Client: What part of the target does this binder cover? These are the two sequences I have.
Target, a bacterial transcriptional regulator of the ArsR family: MAHLDRVFHSLSDGTRRAIIAQLACGPASISDLAQRHHMALPSFMKHIRVLEESEIVVSRKTGRVRMCELRPDALTAAQGWLEQERRIWETRLNQLDAFVETLAAKENTRGHK
Starting antibody, heavy-chain (HC) and light-chain (LC) variable domains: VH: EVQLVQSGAEVKKPGASVKVSCKASGYTFTGYYMYWVRQAPGQGLEWIGEINTLSLRTNFNEKFKSRATLTVDTSTSTAYLELSSLRSEDTAVYYCARGYYLSYWGQGTLVTVSS VL: DIQMTQSPSSLSASVGDRVTITCKASQNVGTKLAWFQQKPGKAPKGLIRSADTLQSGVPSRFSGSGSGTDFTLTISSLQPEDFATYYCQQYEYIRSTFGQGTKVEIK

Predicted structure:
């Protein structure tokens, strides 16, 4: 599965987006994150695995504690793709606006009635 | 292409400090952790520590944490390892490597500590 | 610290041979295990991450397997450029550790 596909799959879940927002404030233990989401640890770890496989999050152990944090540039691929698509759409819409203005100018010069 | 280019070899006396640079190119510098690893002559690989190049957070092997400093200069895409109070057993090749599974490595910097 | 033990320490092989190297972790590291190749006088080069995922540009004759504590690197048909020392690395724990290395030599 392509990396970009994994990133968007990860972002498609409300719980995972909430985890990302919390980690934007800094690293947190898996236990803390799971408790804040009112979720049993095994179910919560499924979300963390998806985030790790998409390279959005890294989790590692220190002693008995598993710490989780955002990778430094976790969302860059998705951001880049979205920005590129937005620019393409802006270009298409500007071309359409210009075409519509041309049609409006033609209609005005033809006259009706 | 990803490249990590390190500063040249150094010869130091015991008690001195050394600062090794690692200039990155071919990728977004702040998108990956930078790890530092060393290899003494004829020996295996030893993890020194890591720096999150965006947040500047560091983690160290406890063996080095009192003597090692990791920094970055994002304007030049360069990571630095400074190791103080050098001993003869610090003689090694010092590597920078990208990411926590170390996908790309610098060419290495030989630091020789002798009287 | 998590001890990583490789077997064998060295081996001799001929071009075309199938080579298998094992790595044993002293504690469960899940699938967070990487393999590296190092030639004399050169920096290590990443081969495999996540126990079984080939790094970009790595030939398909390299493969990895395992989870937990027991891991294997396999070279299906050894080539002249594969004579090197191979290391495993665990990155499940913040203090990352490496195996002692396995030297693959020409027979």
């Amino acid at each position: 599965m392509a990396h970009l596909d994994r990133v968007f799959h990860s972002l498609s879940d409300g719980t995972r987006r909430a985890i990302i927002a919390q980690l934007a404030c800094g690293p947190a233990s898996i236990s803390d994150l799971a408790q804040r989401h009112h979720m049993a640890l095994p179910s919560f770890m499924k979300h963390i695995r998806v985030l790790e496989e998409s390279e959005i999050v890294v989790s590692r152990k220190t002693g008995r504690v598993r710490m989780c944090e955002l990778r430094p540039d976790a969302l860059t691929a998705a951001q880049g793709w979205l920005e590129q698509e937005r620019r393409i759409w802006e270009t298409r819409l500007n071309q359409l606006d210009a075409f519509v203005e041309t049609l409006a100018a033609k209609e005005n010069t033809r006259g009706h009635k | 292409e990803v490249q990590l280019v390190q500063s040249g070899a150094e010869v130091k006396k015991p008690g001195a400090s050394v600062k090794v640079s690692c200039k990155a190119s071919g990728y977004t510098f702040t998108g990956y952790y930078m790890y530092w690893v060393r290899q003494a002559p004829g020996q295996g690989l030893e993890w020194i520590g890591e720096i999150n190049t965006l947040s500047l957070r560091t983690n160290f092997n406890e063996k080095f944490k009192s003597r090692a400093t990791l920094t970055v200069d994002t304007s030049t895409s360069t990571a630095y390892l400074e190791l103080s109070s050098l001993r003869s057993e610090d003689t090694a090749v010092y590597y920078c490597a990208r990411g926590y599974y170390l996908s790309y490595w610098g060419q290495g910097t030989l630091v020789t500590v002798s009287s | 610290d998590i001890q990583m033990t490789q077997s064998p320490s060295s081996l001799s092989a001929s071009v075309g041979d199938r080579v298998t190297i094992t790595c044993k972790a002293s504690q469960n590291v899940g699938t967070k295990l990487a393999w590296f190749q190092q030639k004399p006088g050169k920096a290590p080069k990443g081969l495999i991450r996540s126990a079984d995922t080939l790094q970009s540009g790595v030939p398909s004759r390299f493969s990895g397997s395992g989870s937990g504590t027991d891991f294997t690197l396999t070279i299906s048909s050894l080539q002249p450029e594969d004579f090197a020392t191979y290391y495993c690395q665990q990155y499940e724990y913040i203090r990352s550790t490496f195996g002692q290395g396995t030297k693959v030599e020409i027979k």

Consultant: It covers two strands and the loop joining them, plus nearby loop and helix residues. The surface is rich in positive charge, from Arg60, Lys61, Arg66 and Arg71, with acidic Glu52, Glu69 and Asp73 among them and Pro27 and Pro72 as small greasy spots. Residues marked HC or LC are the binder's, numbered straight along each chain; unmarked ones are the target's. All of this is computed, not measured: the structures are modelled, and every effect I report rests on a structure prediction model's score for the interface.

Client: The first trial makes three swaps in the heavy chain: asparagine in place of HC Thr28, aspartate in place of HC Tyr32 and phenylalanine in place of HC Leu54. HC Thr28 has no lasting contact, HC Tyr32 grazes Arg71 and Pro72, and HC Leu54, in CDR-H2, lies against Pro72. What happens?

Consultant: The trio is superior to the start by the score, so it becomes the parent. HC Asp32 now forms a salt bridge with Arg71, and HC Phe54 reaches Asp73 as well as Pro72. HC Asn28 makes only slight contact, though its neighbor HC Thr30 gains a hydrogen bond to Asp73. A negative charge facing Arg71 is a likely help, but the three swaps can't be separated here.

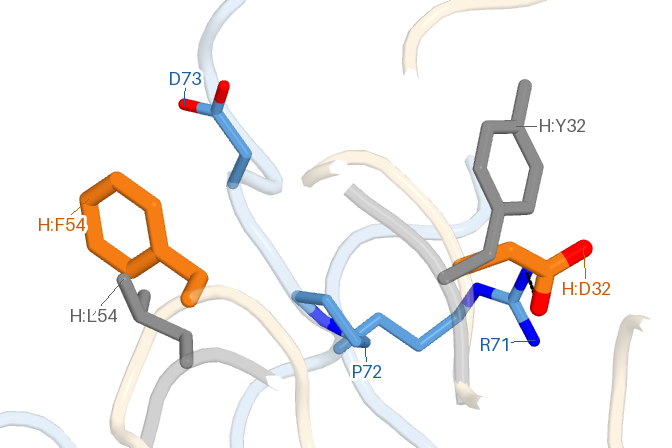
Aspartate in place of HC Tyr32 and phenylalanine in place of HC Leu54, near Arg71, Pro72 and Asp73, with old side chains gray, new ones orange and target residues blue. Throughout, dashed lines are the polar contacts of just the one model drawn; a bond that most other predictions lack is treated as absent in the text.

Client: Next, threonine in place of HC Asn52 and glutamine in place of LC Glu92. HC Asn52, in CDR-H2, sits against Pro72. LC Glu92, in CDR-L3, has a salt bridge with Arg66, and its backbone hydrogen-bonds to the backbone of Lys61.

Consultant: This pair is predicted to bind more weakly, and the parent stays. HC Thr52 loses Pro72. LC Gln92 keeps the backbone bond but has only a hydrogen bond to Arg66, since it carries no charge. Either loss could matter, and the trial doesn't say which does.

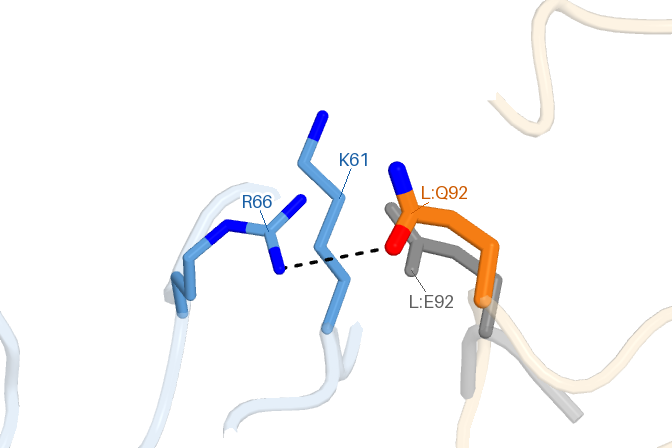
Glutamine in place of LC Glu92, with Lys61 and Arg66.

Client: What about threonine in place of HC Glu50 together with methionine in place of HC Asn52? HC Glu50, also in CDR-H2, pairs with Arg60 while sitting close to the like-charged Glu69. HC Asn52 still rests on Pro72.

Consultant: By the score this is far inferior, so the parent is unchanged. The model can't place either new side chain with confidence, so there are no new contacts to read. Threonine has no charge to offer Arg60, which probably hurts, but the methionine may share the blame.

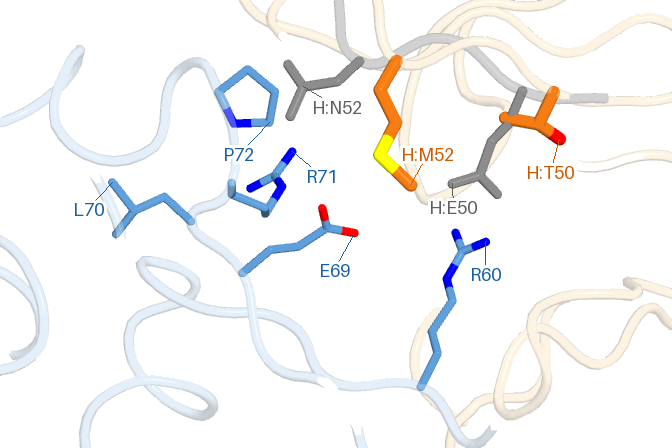
Threonine in place of HC Glu50 and methionine in place of HC Asn52, with Arg60, Glu69, Leu70, Arg71 and Pro72.

Client: The next trial puts aspartate in place of HC Gly31 and leucine in place of HC Phe54. HC Gly31, in CDR-H1, grazes Arg71, Pro72 and Asp73; HC Phe54 covers Pro72 and Asp73.

Consultant: There is practically no difference in predicted binding, and the parent is kept. HC Asp31 settles against Asp73, an acid beside an acid, while HC Leu54 touches only Pro72. HC Thr30 also loses its hydrogen bond to Asp73. The contacts alone don't explain why the score holds level.

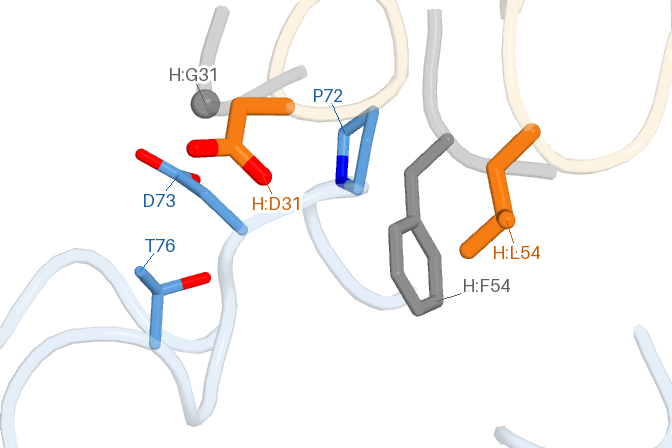
Aspartate in place of HC Gly31 and leucine in place of HC Phe54, with Pro72, Asp73 and Thr76.

Client: Now glycine in place of HC Asn28 and tyrosine in place of LC Glu92. HC Asn28 has slight contact with Asp73 and Thr76; LC Glu92 still holds Arg66 by charge and Lys61 by backbone.

Consultant: The pair is predicted to bind far more weakly, so the parent stands. HC Gly28 touches nothing lasting. LC Tyr92 keeps the backbone bond to Lys61 and hydrogen-bonds to Arg66, but the salt bridge is gone. Losing that charge on a basic surface is a plausible cause, though the swaps came together.

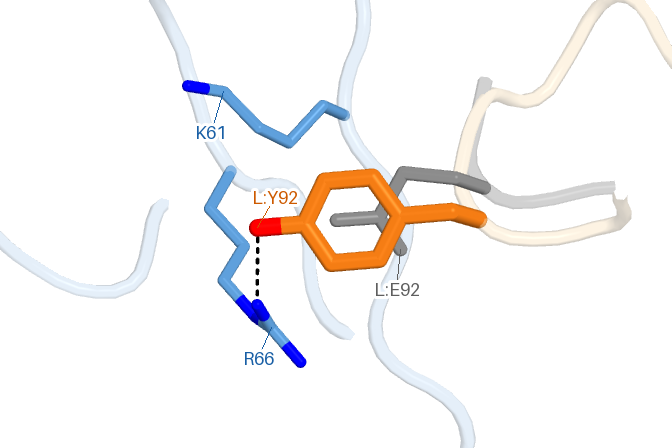
Tyrosine in place of LC Glu92, with Lys61 and Arg66.

Client: Here is a single swap: lysine in place of LC Tyr93. That tyrosine, in CDR-L3, lies against Lys61.

Consultant: The lysine version is inferior by the score, and the parent remains. LC Lys93 still lies along Lys61, while neighboring LC Ile94 loses its contact with Thr62. The likely trouble is a positive charge set beside another, where an aromatic ring had been.

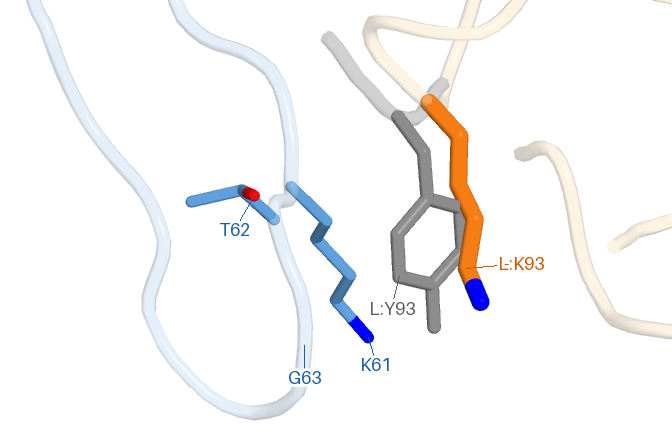
Lysine in place of LC Tyr93, with Lys61, Thr62 and Gly63.

Client: Then three at once: glycine in place of HC Tyr33, histidine in place of HC Phe54 and methionine in place of LC Tyr93. HC Tyr33, in CDR-H1, touches Val58 and Pro72 and hydrogen-bonds to Glu69. HC Phe54 covers Pro72 and Asp73, and LC Tyr93 covers Lys61.

Consultant: Predicted binding is weaker, and the parent carries on. HC Gly33 has no side chain to reach the target, HC His54 only grazes Ala24, and LC Met93 stays on Lys61. New contacts appear elsewhere, including a salt bridge from LC Arg49 to Glu55, but they don't make up the difference. Losing the large tyrosine at HC 33 may weigh most, though this trial can't prove it.

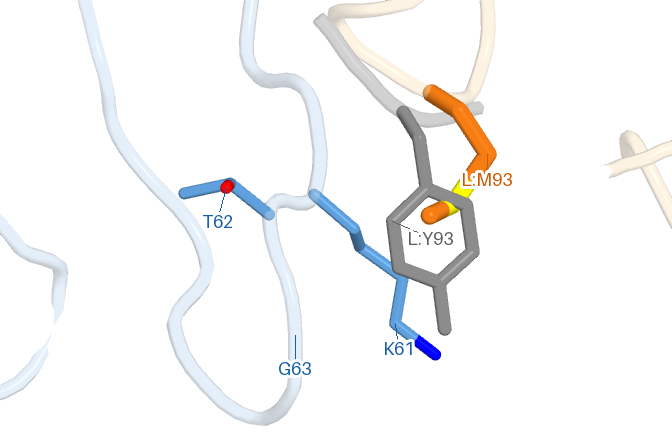
Methionine in place of LC Tyr93, with Lys61, Thr62 and Gly63.

Client: How does tyrosine in place of HC Arg57 fare alongside tryptophan in place of LC Tyr93? HC Arg57, in CDR-H2, rests on Pro27, and LC Tyr93 on Lys61.

Consultant: The score barely moves, so the parent is retained. HC Tyr57 still covers Pro27, and LC Trp93 covers Lys61 and adds Gly63. LC Trp93 keeps an aromatic ring over Lys61, which may be why little is lost, but one swap could also be masking the other.

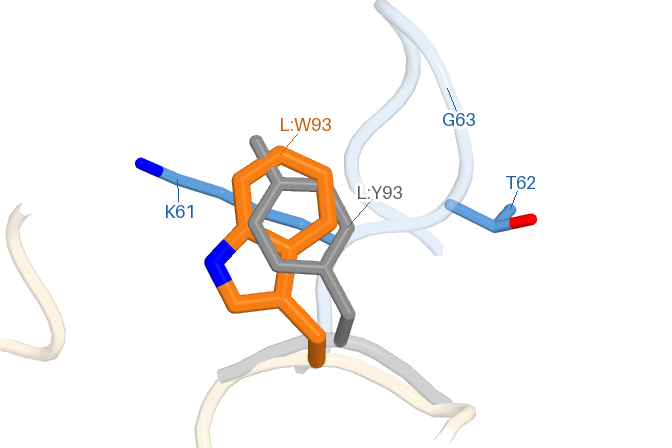
Tryptophan in place of LC Tyr93, with Lys61, Thr62 and Gly63.

Client: Next come asparagine in place of HC Phe54 and methionine in place of HC Tyr100. HC Phe54 sits on Pro72 and Asp73; HC Tyr100, in CDR-H3, sits on Val58.

Consultant: This pair is predicted to bind more tightly and becomes the new parent. HC Asn54 keeps Pro72 but not Asp73, and HC Met100 touches both Val58 and Arg60. Greasy, flexible methionine suits Val58, a reasonable guess at the gain, although the two swaps aren't separated.

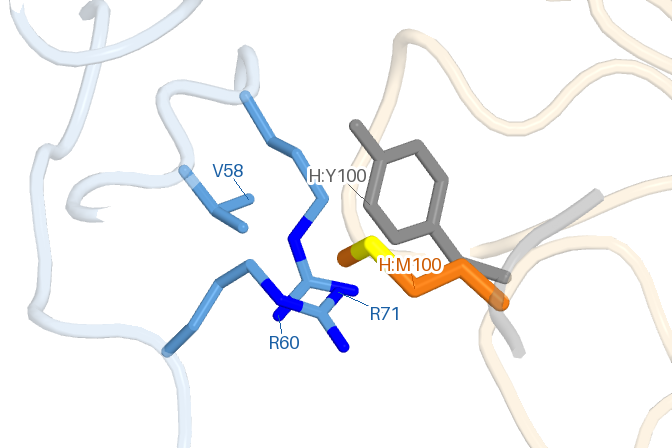
Methionine in place of HC Tyr100, with Val58, Arg60 and Arg71.

Client: And glutamate in place of LC Arg95? It lies in CDR-L3, with no lasting contact to the target.

Consultant: It is superior by the score, so it joins the parent. Yet LC Glu95 has no lasting contact either, so nothing in the contacts explains the gain. Exchanging a positive charge for a negative one near a basic surface may help from a distance, but that is only an inference.

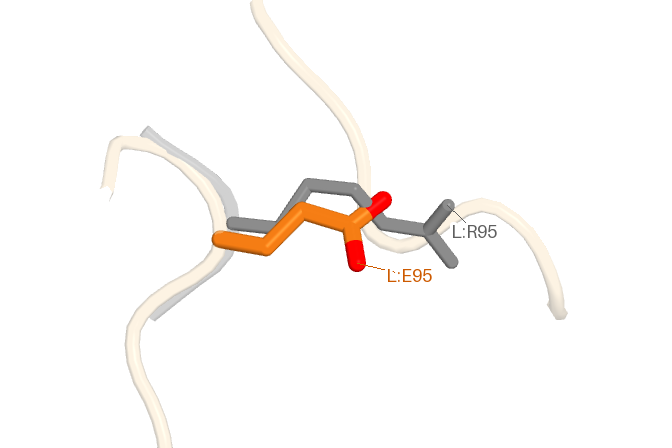
Glutamate in place of LC Arg95, with no target residue close enough to be drawn.

Client: Back to LC Tyr93 on Lys61, this time with leucine in its place and nothing else changed.

Consultant: Leucine is predicted to bind more weakly, and the parent holds. It still touches Lys61, so contact alone isn't enough. The missing aromatic ring is the likeliest reason.

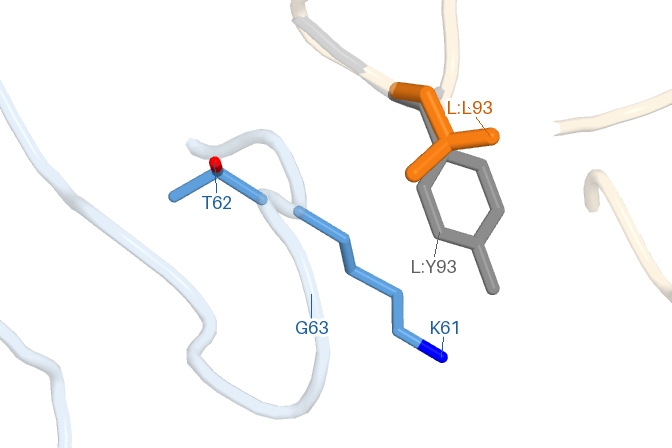
Leucine in place of LC Tyr93, with Lys61, Thr62 and Gly63.

Client: What do lysine in place of HC Asn52 and glutamate in place of LC Asn28 do? HC Asn52 rests on Pro72; LC Asn28, in CDR-L1, grazes Lys61.

Consultant: Together they are inferior by the score, and the parent is unchanged. HC Lys52 gains a salt bridge with Glu69, while LC Glu28 has no lasting contact. Meanwhile HC Asp32 loses its salt bridge with Arg71, and HC Tyr35 its hydrogen bond to Arg60. The new charge pair probably costs more than it brings.

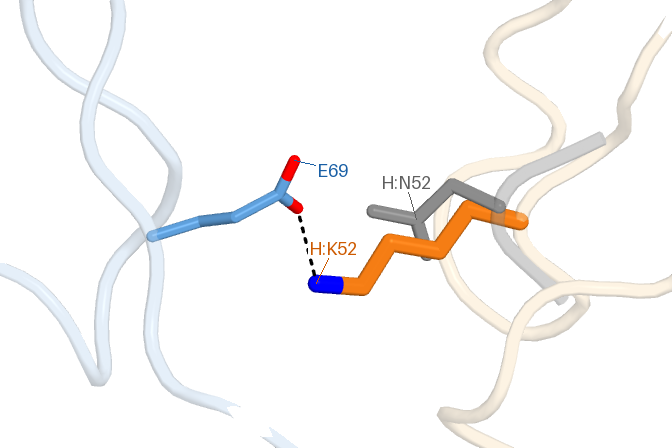
Lysine in place of HC Asn52, with Glu69 and the old binder laid onto the new pose.

Client: Now tyrosine in place of HC Asp32, the CDR-H1 residue bridged to Arg71. That restores the starting residue.

Consultant: The swap is predicted to weaken binding, so the aspartate stays in the parent. HC Tyr32 only grazes Pro72, though HC Tyr33 picks up Val58. As this is a single change, it supports the idea that the negative charge facing Arg71 is useful.

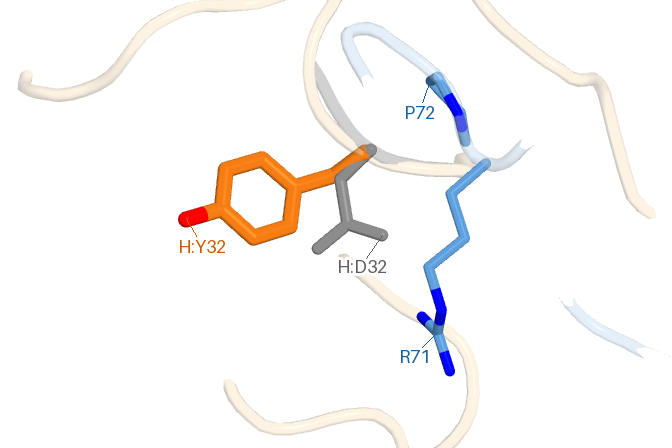
Tyrosine in place of HC Asp32, with Arg71 and Pro72.

Client: Then serine in place of HC Tyr33, which hydrogen-bonds to Glu69 and lies against Glu69 and Pro72.

Consultant: That one is far inferior by the score, and the parent stays. HC Ser33 only grazes the same two residues, and HC Asn54 lets go of Pro72. Three light-chain contacts appear, among them LC Glu92 with Lys61, but they don't compensate. Serine is probably too small to fill the tyrosine's place.

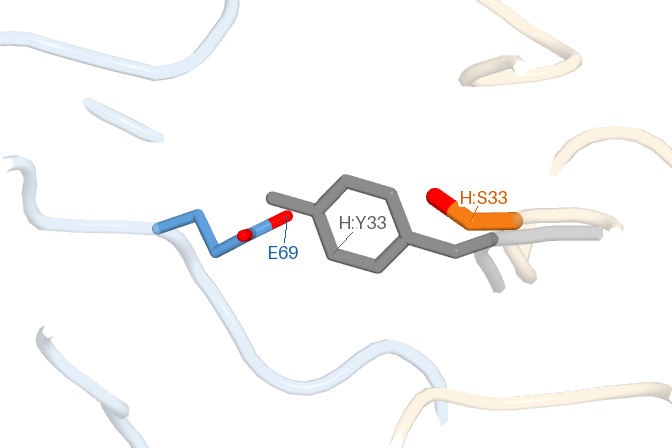
Serine in place of HC Tyr33, with Glu69 and the old binder laid onto the new pose.

Client: And asparagine in place of HC Asp32, tryptophan in place of HC Tyr35 and methionine in place of LC Tyr91? HC Asp32 bridges to Arg71, HC Tyr35 hydrogen-bonds to Arg60, and LC Tyr91 grazes Arg60.

Consultant: The three are predicted to bind more weakly, and the parent is kept. HC Asn32 only grazes Pro72, HC Trp35 grazes Arg60 without the hydrogen bond, and LC Met91 does no more than the tyrosine did. The lost charge at HC 32 fits the previous result there, but the other two swaps may contribute.

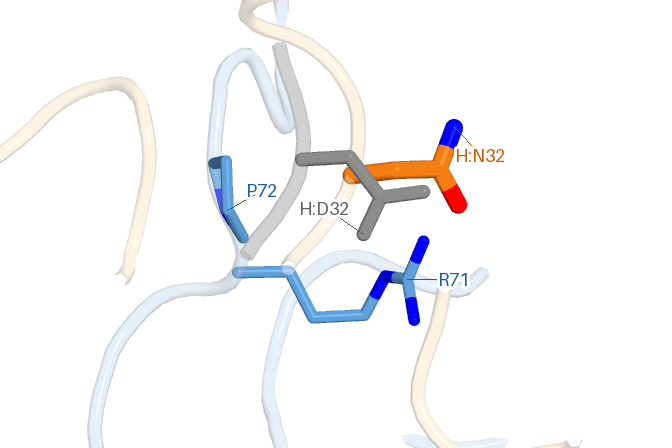
Asparagine in place of HC Asp32, with Arg71 and Pro72.

Client: Which design comes out best overall?

Consultant: The parent that took in LC Glu95. Its score is far superior to the start's, and it differs by HC Asn28, HC Asp32, HC Asn54, HC Met100 and LC Glu95.
Best design: VH: EVQLVQSGAEVKKPGASVKVSCKASGYNFTGDYMYWVRQAPGQGLEWIGEINTNSLRTNFNEKFKSRATLTVDTSTSTAYLELSSLRSEDTAVYYCARGMYLSYWGQGTLVTVSS VL: DIQMTQSPSSLSASVGDRVTITCKASQNVGTKLAWFQQKPGKAPKGLIRSADTLQSGVPSRFSGSGSGTDFTLTISSLQPEDFATYYCQQYEYIESTFGQGTKVEIK

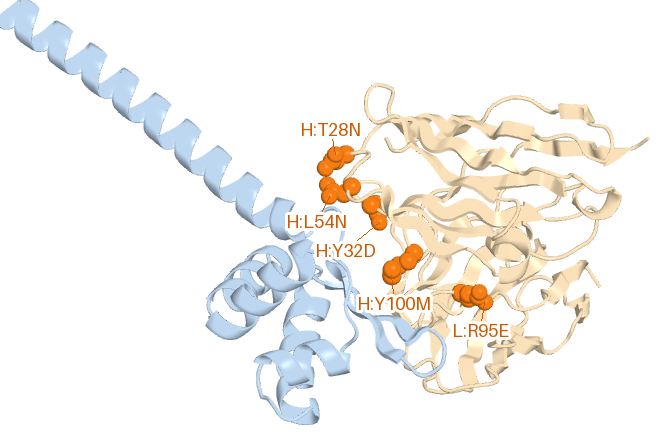
The whole final complex, target pale blue and binder pale orange, with side chains that differ from the start as orange spheres.

Client: So what does this target want from a binder?

Consultant: The predictions favor acids facing its arginines. HC 32 wants aspartate for Arg71, the clearest case, since tyrosine alone there does worse. Glutamate at HC 50 for Arg60 and at LC 92 for Arg66 also looks valuable, though both were only changed alongside other residues.

They favor tyrosine at HC 33, beside Glu69 and Pro72; serine alone is much worse. LC 93 wants an aromatic over Lys61: lysine and leucine each do worse alone, while tryptophan holds level in a paired trial. HC 52 seems best left as asparagine against Pro72, as every trial that changes it loses, always with a partner swap. HC 54 looks tolerant, and methionine at HC 100 is promising but not isolated.

What to avoid is extra positive charge beside Lys61, small residues at HC 33, and trading an established charge pair for a new one. The gain from LC Glu95 hints that negative charge helps even without contact, but that rests on one unexplained result. Whether any of these designs really binds is still unknown.